The binder covers a mostly helical surface of a viral phage tail assembly chaperone-like domain-containing protein. This surface, which also takes in a strand and nearby loops, mixes exposed nonpolar side chains with polar and positively charged ones.

Target sequence: MNHQSIYSLYPNVVCIDGNDSDAVATDADGNVVAWDASDVSTKETELVTAKNLSELRKERNRLLTETDHWVLSDTADVTSAQTTYRQALRDITSSATSLNDVSWPDKP

Starting minibinder, 63 residues: PSAEERLIDRQLLSVIELMEDFGMTYSEALAALPPMSKEFERKLRKAFKKFVEENPDFDADDR

In silico complex, binder last:
């Protein structure tokens, strides 16, 4: 269990000791803050979703960078296929949520 | 430090972790945290700007 899930749900928590079901969250006054395992699990899923999208965007950006030379002013004119490929990369998060479910466009 | 100062510092650490470990922008990190008052948010952003000034090696994706 990631402590950040508890911090992200319980704004009054300043310290967490222990791991997983044994974690004890404490507020600024030293009082124990009871946390709900179901709510924490839901938040962890949200954070994992955000991490998966971040990893997908990093790979998309890497692929875009490989094609930056297509659009430099001192090179041959960009083709329609090249423009379509770059746009498909910019739009990749419309059809995928992670590296595991992505279908990359074919590079021309 | 006051209770509010400790809470601001704790939430600053959360924003930094969300940005570094989960690849979020600052705006995304705030959206992943519990709703906060506009006054608390302003104090948090001030603390974040100070952190970035004091830590020039920090890679803020949403500069």
């Amino acid at each position: 269990m990631n402590h950040q899930s508890i911090y992200s749900l319980y704004p009054n928590v300043v310290c967490i000791d222990g791991n997983d079901s044994d974690a004890v969250a404490t507020d600024a006054d030293g009082n124990v803050v009871a946390w709900d395992a179901s709510d924490v699990s839901t938040k962890e899923t949200e954070l994992v979703t955000a991490k998966n999208l971040s990893e997908l965007r990093k790979e998309r950006n890497r692929l875009l960078t490989e094609t930056d030379h297509w659009v430099l002013s001192d090179t041959a004119d960009v083709t329609s296929a090249q423009t379509t490929y770059r746009q498909a990369l910019r739009d990749i998060t419309s059809s995928a949520t992670s590296l595991n479910d992505v279908s990359w466009p074919d590079k021309p | 430090p006051s209770a509010e100062e400790r809470l601001i510092d704790r939430q600053l650490l959360s924003v930094i972790e969300l940005m570094e470990d989960f690849g979020m922008t600052y705006s995304e990190a705030l959206a992943a945290l519990p709703p906060m008052s506009k006054e608390f948010e302003r104090k948090l952003r001030k603390a974040f700007k100070k952190f970035v000034e004091e830590n020039p090696d920090f890679d803020a994706d949403d500069r």

All structures and outcomes here come from computational prediction and evaluation of the interface, not from measurement. Substitutions are always in the binder, and each step is made on the running best and compared with it.

Step 1. What do R6I, R10M, F22D and L33Q do together? On the target, the two arginines rest against V14, with binder R6 also hydrogen bonding to the A28 backbone and binder R10 touching Y7. Binder F22 covers target Q4 and L47, and binder L33 meets target S8.

Prediction: The variant underperforms the starting design in silico and cannot be placed reliably on the target. Putting a carboxylate beside a leucine and removing a hydrogen bond donor are both plausible costs.

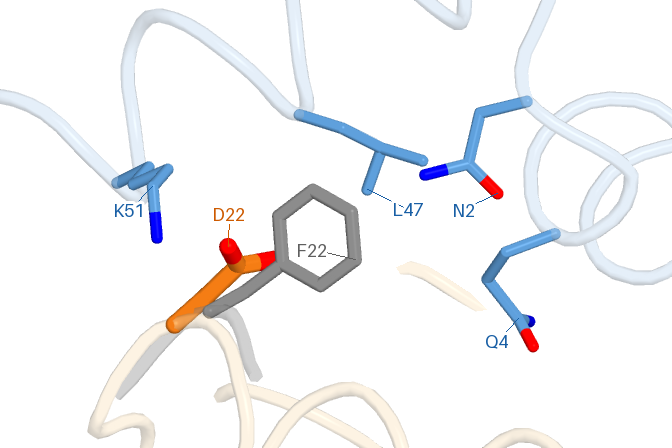
F22D near target Q4, L47 and K51, with the old side chain gray, the new one orange and target residues blue. These views use one predicted model apiece and draw its polar contacts as dashes; the text follows the consensus of the predictions, so the two can differ.

Step 2. How does R10K fare with E17L? Binder R10 lies against target Y7 and V14, and binder E17 against target Q4.

Prediction: Predicted affinity is much lower, and the binding geometry is uncertain. Lysine keeps the charge but lacks arginine's flat guanidinium group, so shape may matter here, although E17L could equally be responsible.

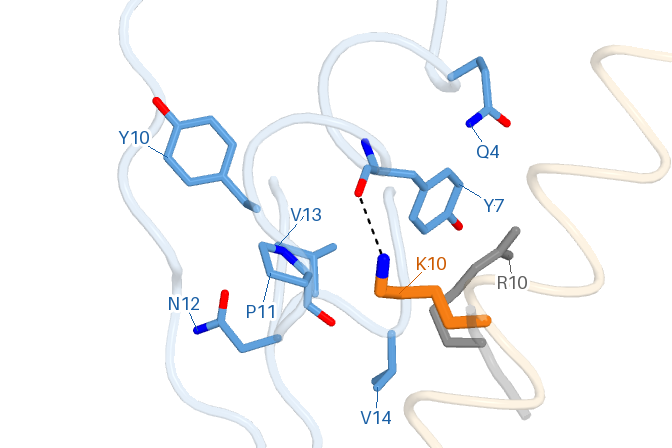
R10K near target Y7 and V14.

Step 3. What happens when F22Y adds a hydroxyl to the ring lying on target Q4 and L47?

Prediction: Predicted affinity is higher, and F22Y is carried forward. The tyrosine stays on target L47, leans against K51 and hydrogen bonds to N2. It probably suits this spot because the ring covers nonpolar surface while the hydroxyl finds a polar partner at the edge.

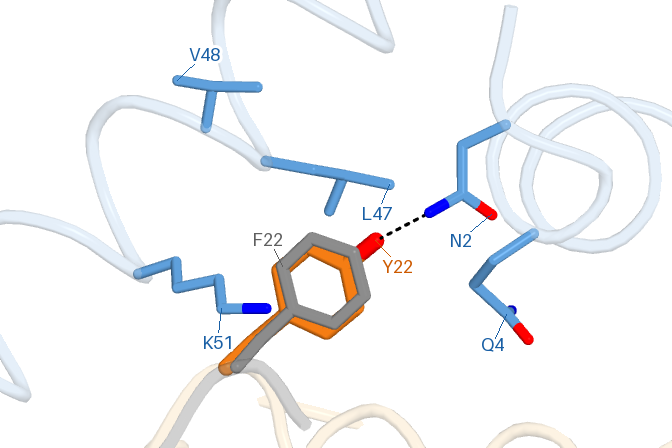
F22Y among target N2, Q4, L47 and K51.

Step 4. What follows from A3Y, E17R, L18E and P34K? Binder A3 grazes target A28, binder E17 and L18 touch target Q4, and the leucine also reaches target L47. Binder P34 sits against target S8, L9 and P11.

Prediction: This combination underperforms badly in silico, with no dependable bound arrangement. Charges replace two nonpolar contact residues, and stripping water from them at the interface may be costly.

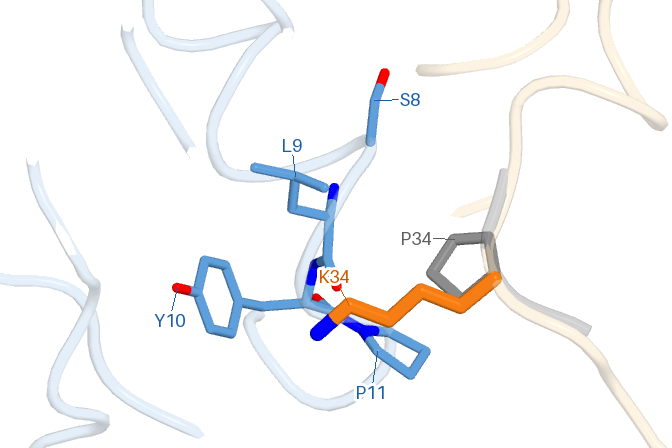
P34K beside target S8, L9 and P11.

Step 5. What about R10D with Y22R? These replace the arginine on target Y7 and V14 and the tyrosine on target N2, L47 and K51.

Prediction: Affinity is predicted to be far lower, and the new contacts cannot be trusted. Aspartate may be too short to cover the first patch, while arginine would bring positive charge toward target K51.

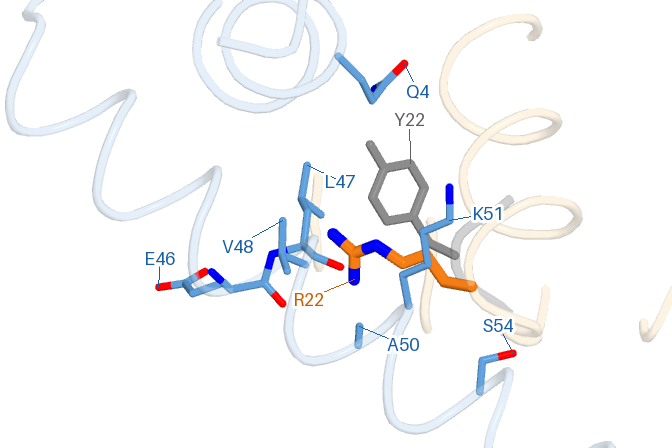
Y22R near target L47, A50 and K51.

Step 6. How does Y22R behave alongside E17Q? Binder E17 rests on target Q4, while binder Y22 bridges target N2, L47 and K51.

Prediction: The pair falls far below the running best in predicted affinity, and its placement is unresolved. Since glutamine preserves glutamate's shape, suspicion falls on losing the tyrosine, though neither substitution is tested alone.

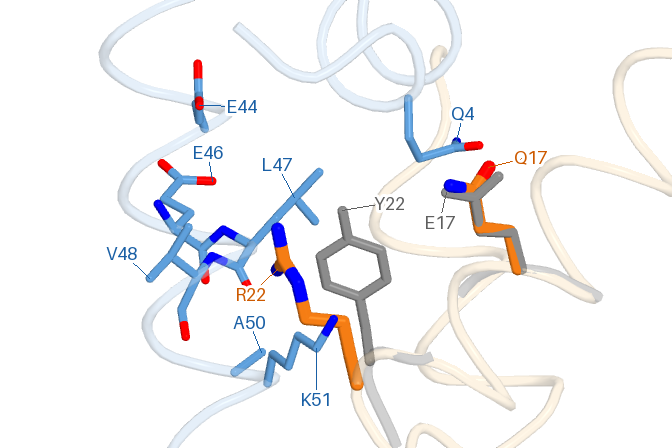
Y22R and E17Q near target Q4, L47 and K51.

Step 7. What comes of D21E and A32S? Binder D21 only brushes target K51, and binder A32, in the second helix, hydrogen bonds through its backbone to target K43.

Prediction: The variant outperforms the running best in silico, and both substitutions stay. Binder E21 makes a salt bridge and a backbone hydrogen bond with target K51, while binder S32 keeps the bond to target K43. Glutamate's extra reach is the likelier explanation, but serine may contribute.

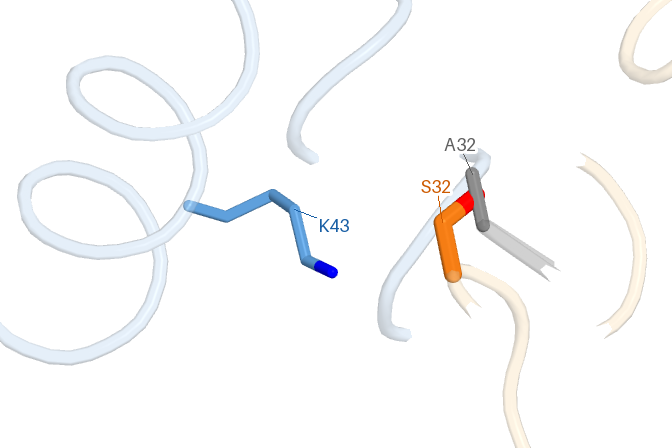
A32S beside target K43.

Step 8. What do L7I and Q11R change in the first helix? Binder L7 lies on target N12, and binder Q11 skims target Y7 and P11.

Prediction: With higher predicted affinity, this becomes the running best. Binder R11 rests on target P11 and hydrogen bonds to its backbone. Binder I7 makes only light contacts, and binder P34 loses touch with target L9. The arginine's new bond may outweigh that reduced packing.

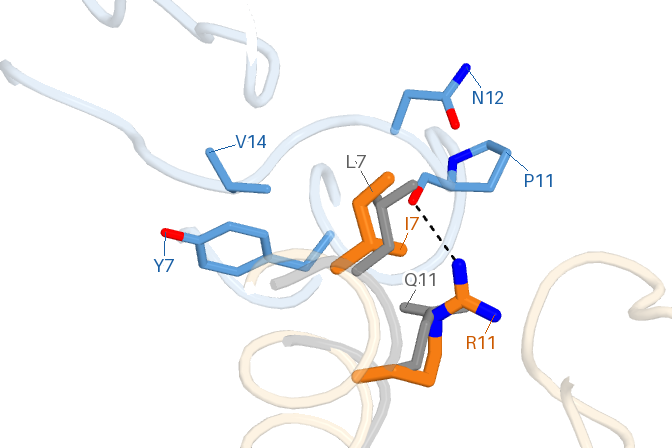
L7I and Q11R near target Y7, P11, N12 and V14.

Step 9. Where do R6H and I7S lead? Binder R6 touches target V14 and A28 and bonds to the latter's backbone, while binder I7 grazes target P11, N12 and V14.

Prediction: The design underperforms by a wide margin in silico. Histidine hardly reaches target V14 and A28, serine has no lasting contact, and binder R11 loses its bond to target P11. Shorter side chains seem to loosen this end of the helix.

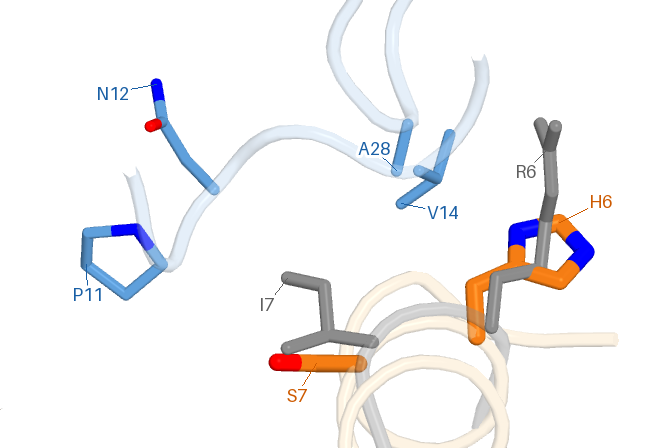
R6H and I7S near target P11, N12, V14 and A28.

Step 10. What if R10Y accompanies Y22D? The outgoing arginine covers target Y7 and V14, and the outgoing tyrosine engages target N2, L47 and K51.

Prediction: Predicted affinity is sharply lower, and no trustworthy complex emerges. Aspartate might seem a natural partner for target K51, but it offers little surface for L47. The new ring at binder position 10 may also fit poorly.

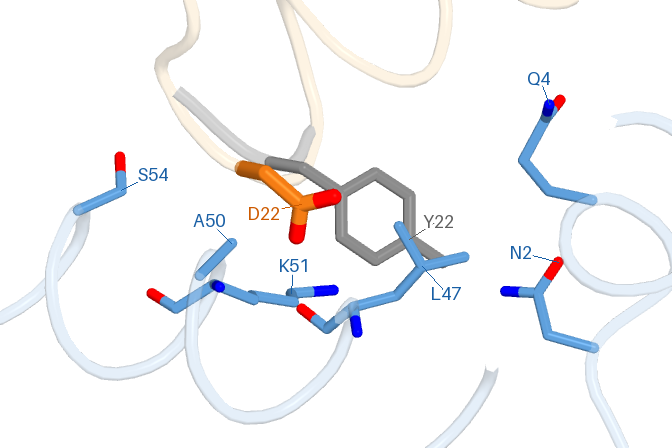
Y22D near target N2, L47 and K51.

Step 11. How do the nonpolar substitutions L18F and Y22I compare with the running best? Binder L18 touches target Q4, and binder Y22 bonds to target N2 while covering L47 and K51.

Prediction: They underperform heavily in silico. Phenylalanine contacts target Q4 and L47, and isoleucine contacts target L47, A50 and K51, but the bond to N2 is gone. Nonpolar packing apparently does not make up for the tyrosine, though the bulkier residue at 18 could carry its own cost.

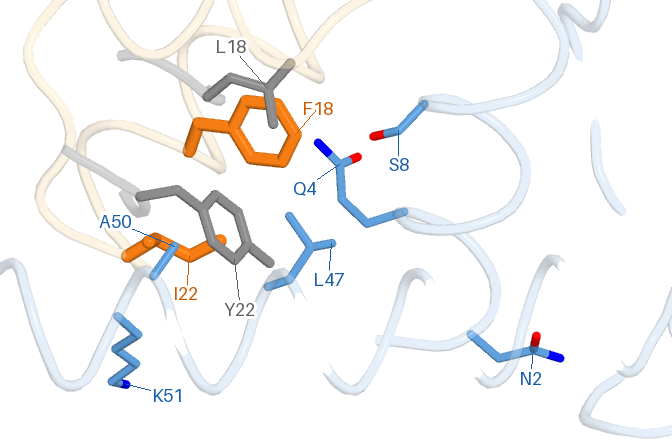
Y22I and L18F near target N2, Q4, L47 and A50.

Step 12. What is the effect of M19R, E20D, E41R and D59P? Binder E20 brushes target K58, and the other three have no consistent target contact.

Prediction: Predicted affinity is higher, so all four are kept. Binder D20 still only brushes target K58, and the others gain no partner. Elsewhere, binder R63 now lies against target R57, despite their like charges. The contacts do not clearly explain the gain.

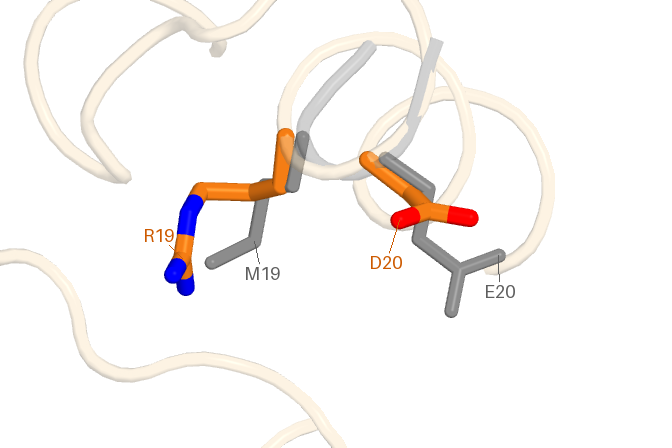
E20D and M19R, with no target residue near enough to draw.

Step 13. What results from P35K in a loop and E53D in the third helix? Neither original residue steadily touches the target.

Prediction: Predicted affinity is essentially unchanged, and the running best stands. The replacements also lack stable contacts, which probably explains the tolerance.

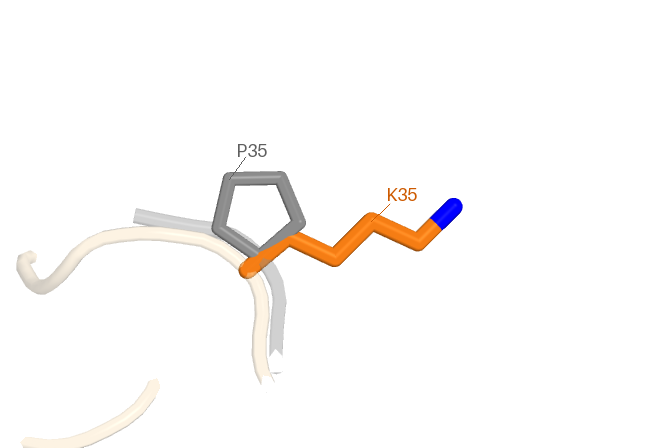
P35K, with no target residue near enough to draw.

Step 14. How do R10V and Y22H perform? Binder R10 lies across target Y7 and V14, and binder Y22 links target N2 with L47 and K51.

Prediction: In silico, the pair greatly underperforms. Valine keeps the arginine's partners, but histidine retains only target L47. Binder S32 also loses its bond to target K43, and binder R63 leaves target R57. The smaller ring may fail to span the site, or either substitution may shift the binder.

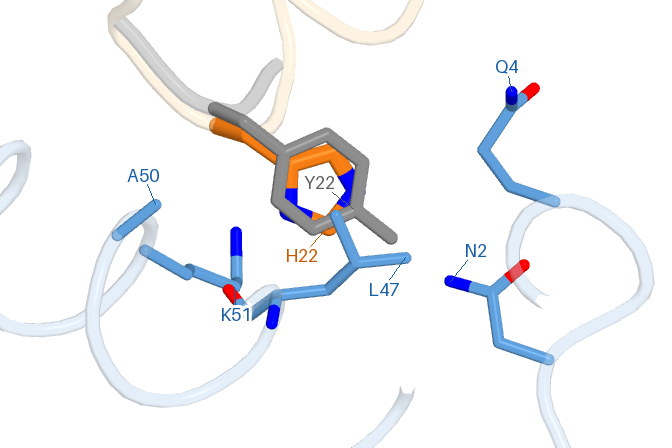
Y22H near target N2, L47 and K51.

Step 15. What happens with R11F and L18V? Binder R11 hydrogen bonds to the backbone of target P11, and binder L18 leans on target Q4.

Prediction: Much lower predicted affinity comes with an unsettled binding position. Phenylalanine's side chain cannot donate that bond, and valine has less reach and suits helices less well than leucine, so both may contribute.

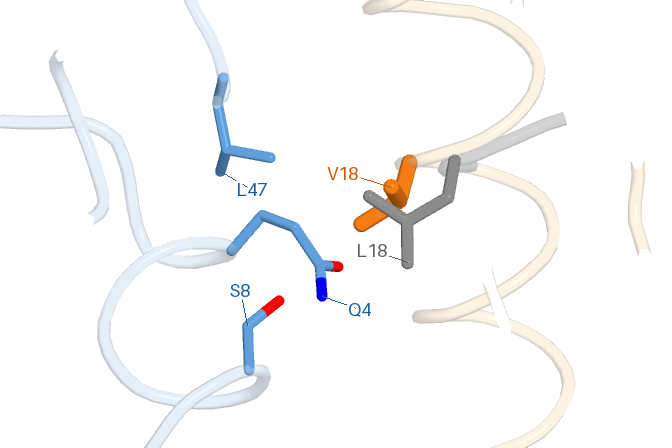
L18V near target Q4, S8 and L47.

Step 16. What does R6H do when paired with S14F? Binder R6 contacts target V14 and the A28 backbone, while binder S14 hydrogen bonds to target Q4.

Prediction: The variant underperforms severely in silico, leaving its contacts uncertain. A large ring in place of serine removes a hydroxyl and may crowd the target, and histidine may again fall short of target A28.

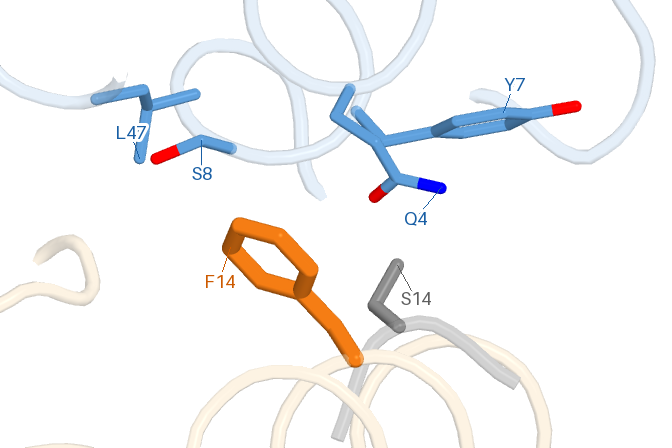
S14F among target Q4, Y7, S8 and L47.

Step 17. How does the design respond to R11M, E17A, Y22K and L33F? In order, the old residues meet the target at the P11 backbone, at Q4, across N2, L47 and K51, and at S8.

Prediction: Predicted affinity is far lower, without a credible bound structure. Losing both the arginine's and the tyrosine's hydrogen bonds is a possible cause, but the four effects cannot be separated.

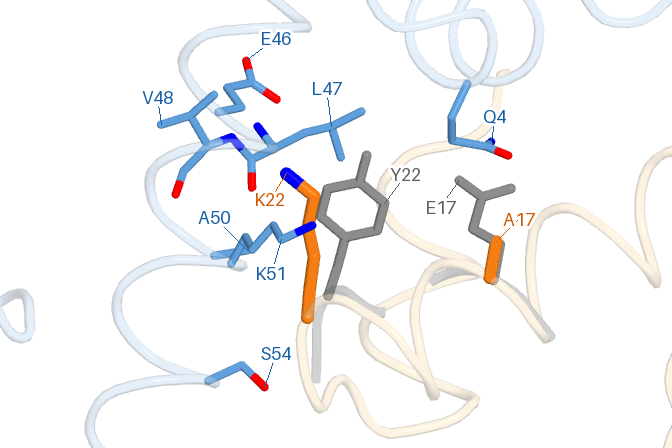
Y22K and E17A near target Q4, L47 and K51.

Step 18. What do A3L, R6Y, R11W and E17V bring? Binder A3 grazes target A28, binder R6 and R11 bond to the backbone at target A28 and P11 respectively, and binder E17 touches target Q4.

Prediction: The set underperforms in silico. Tyrosine covers target V14 and A28 and tryptophan covers P11, without either hydrogen bond. Valine stays on target Q4, and leucine finds no steady partner. Other contacts rearrange: binder R10, for example, leaves target Y7 and bonds to the V13 backbone. Aromatic packing seems an incomplete replacement for the arginines' bonds.

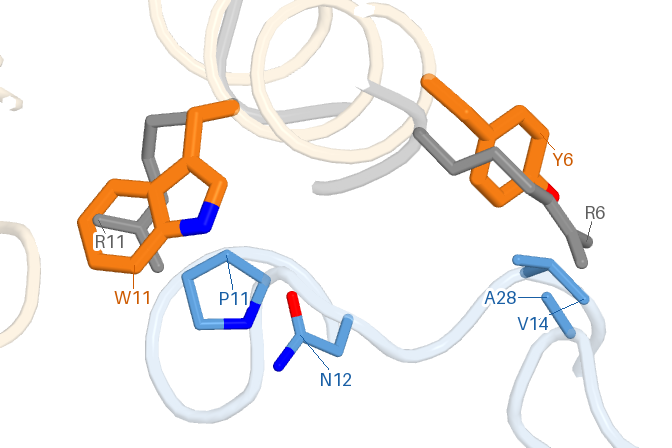
R6Y and R11W near target P11, V14 and A28.

Step 19. What does I8L do, at a first-helix position with no regular target contact?

Prediction: The variant performs about the same in silico and is not kept. Leucine makes no regular contact either, so exchanging these isomers probably leaves the interface undisturbed.

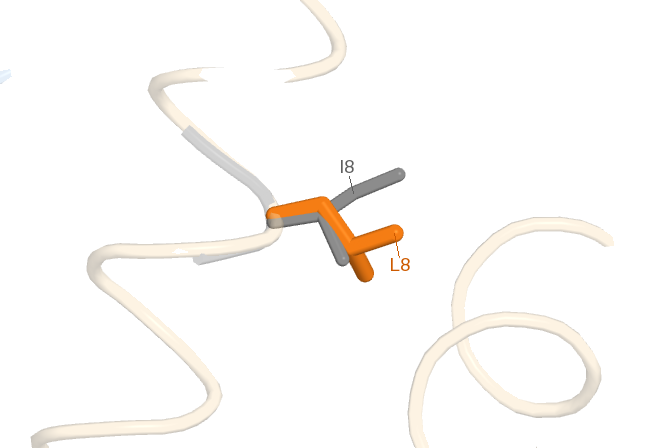
I8L, with no target residue near enough to draw.

The best design overall comes from step 12 and carries L7I, Q11R, M19R, E20D, D21E, F22Y, A32S, E41R and D59P. Its predicted affinity is far higher than that of the start, and its interface is modelled with confidence.

Final sequence: PSAEERIIDRRLLSVIELRDEYGMTYSEALASLPPMSKEFRRKLRKAFKKFVEENPDFPADDR

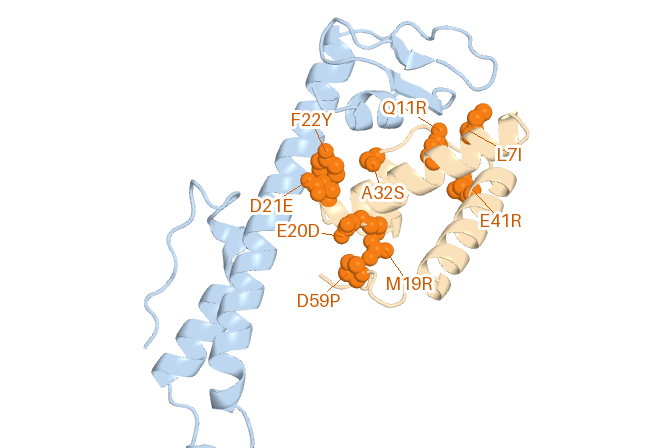
The final complex, with the target pale blue, the binder pale orange and side chains that differ from the start as orange spheres.

The predictions favor a binder whose first helix combines packing with well-placed polar groups. The clearest preference, supported by a single substitution, is tyrosine at 22, covering target L47 and K51 while bonding to N2. Evidence from grouped substitutions favors arginines at 6 and 11 to reach the target backbone at A28 and P11, arginine at 10 across target Y7 and V14, and glutamate at 21 to pair with target K51.

The favored design also surrounds target Q4 with a small hydrogen-bonding serine at 14 and the longer binder side chains E17 and L18. Beyond that helix, the backbone at 32 bonds to target K43, and nonpolar binder L33 and P34 cover the patch around target S8. The predictions argue against combinations that replace the tyrosine, shorten the arginines or exchange them for rings, put bulk at 14, or introduce charge at 18 and 34.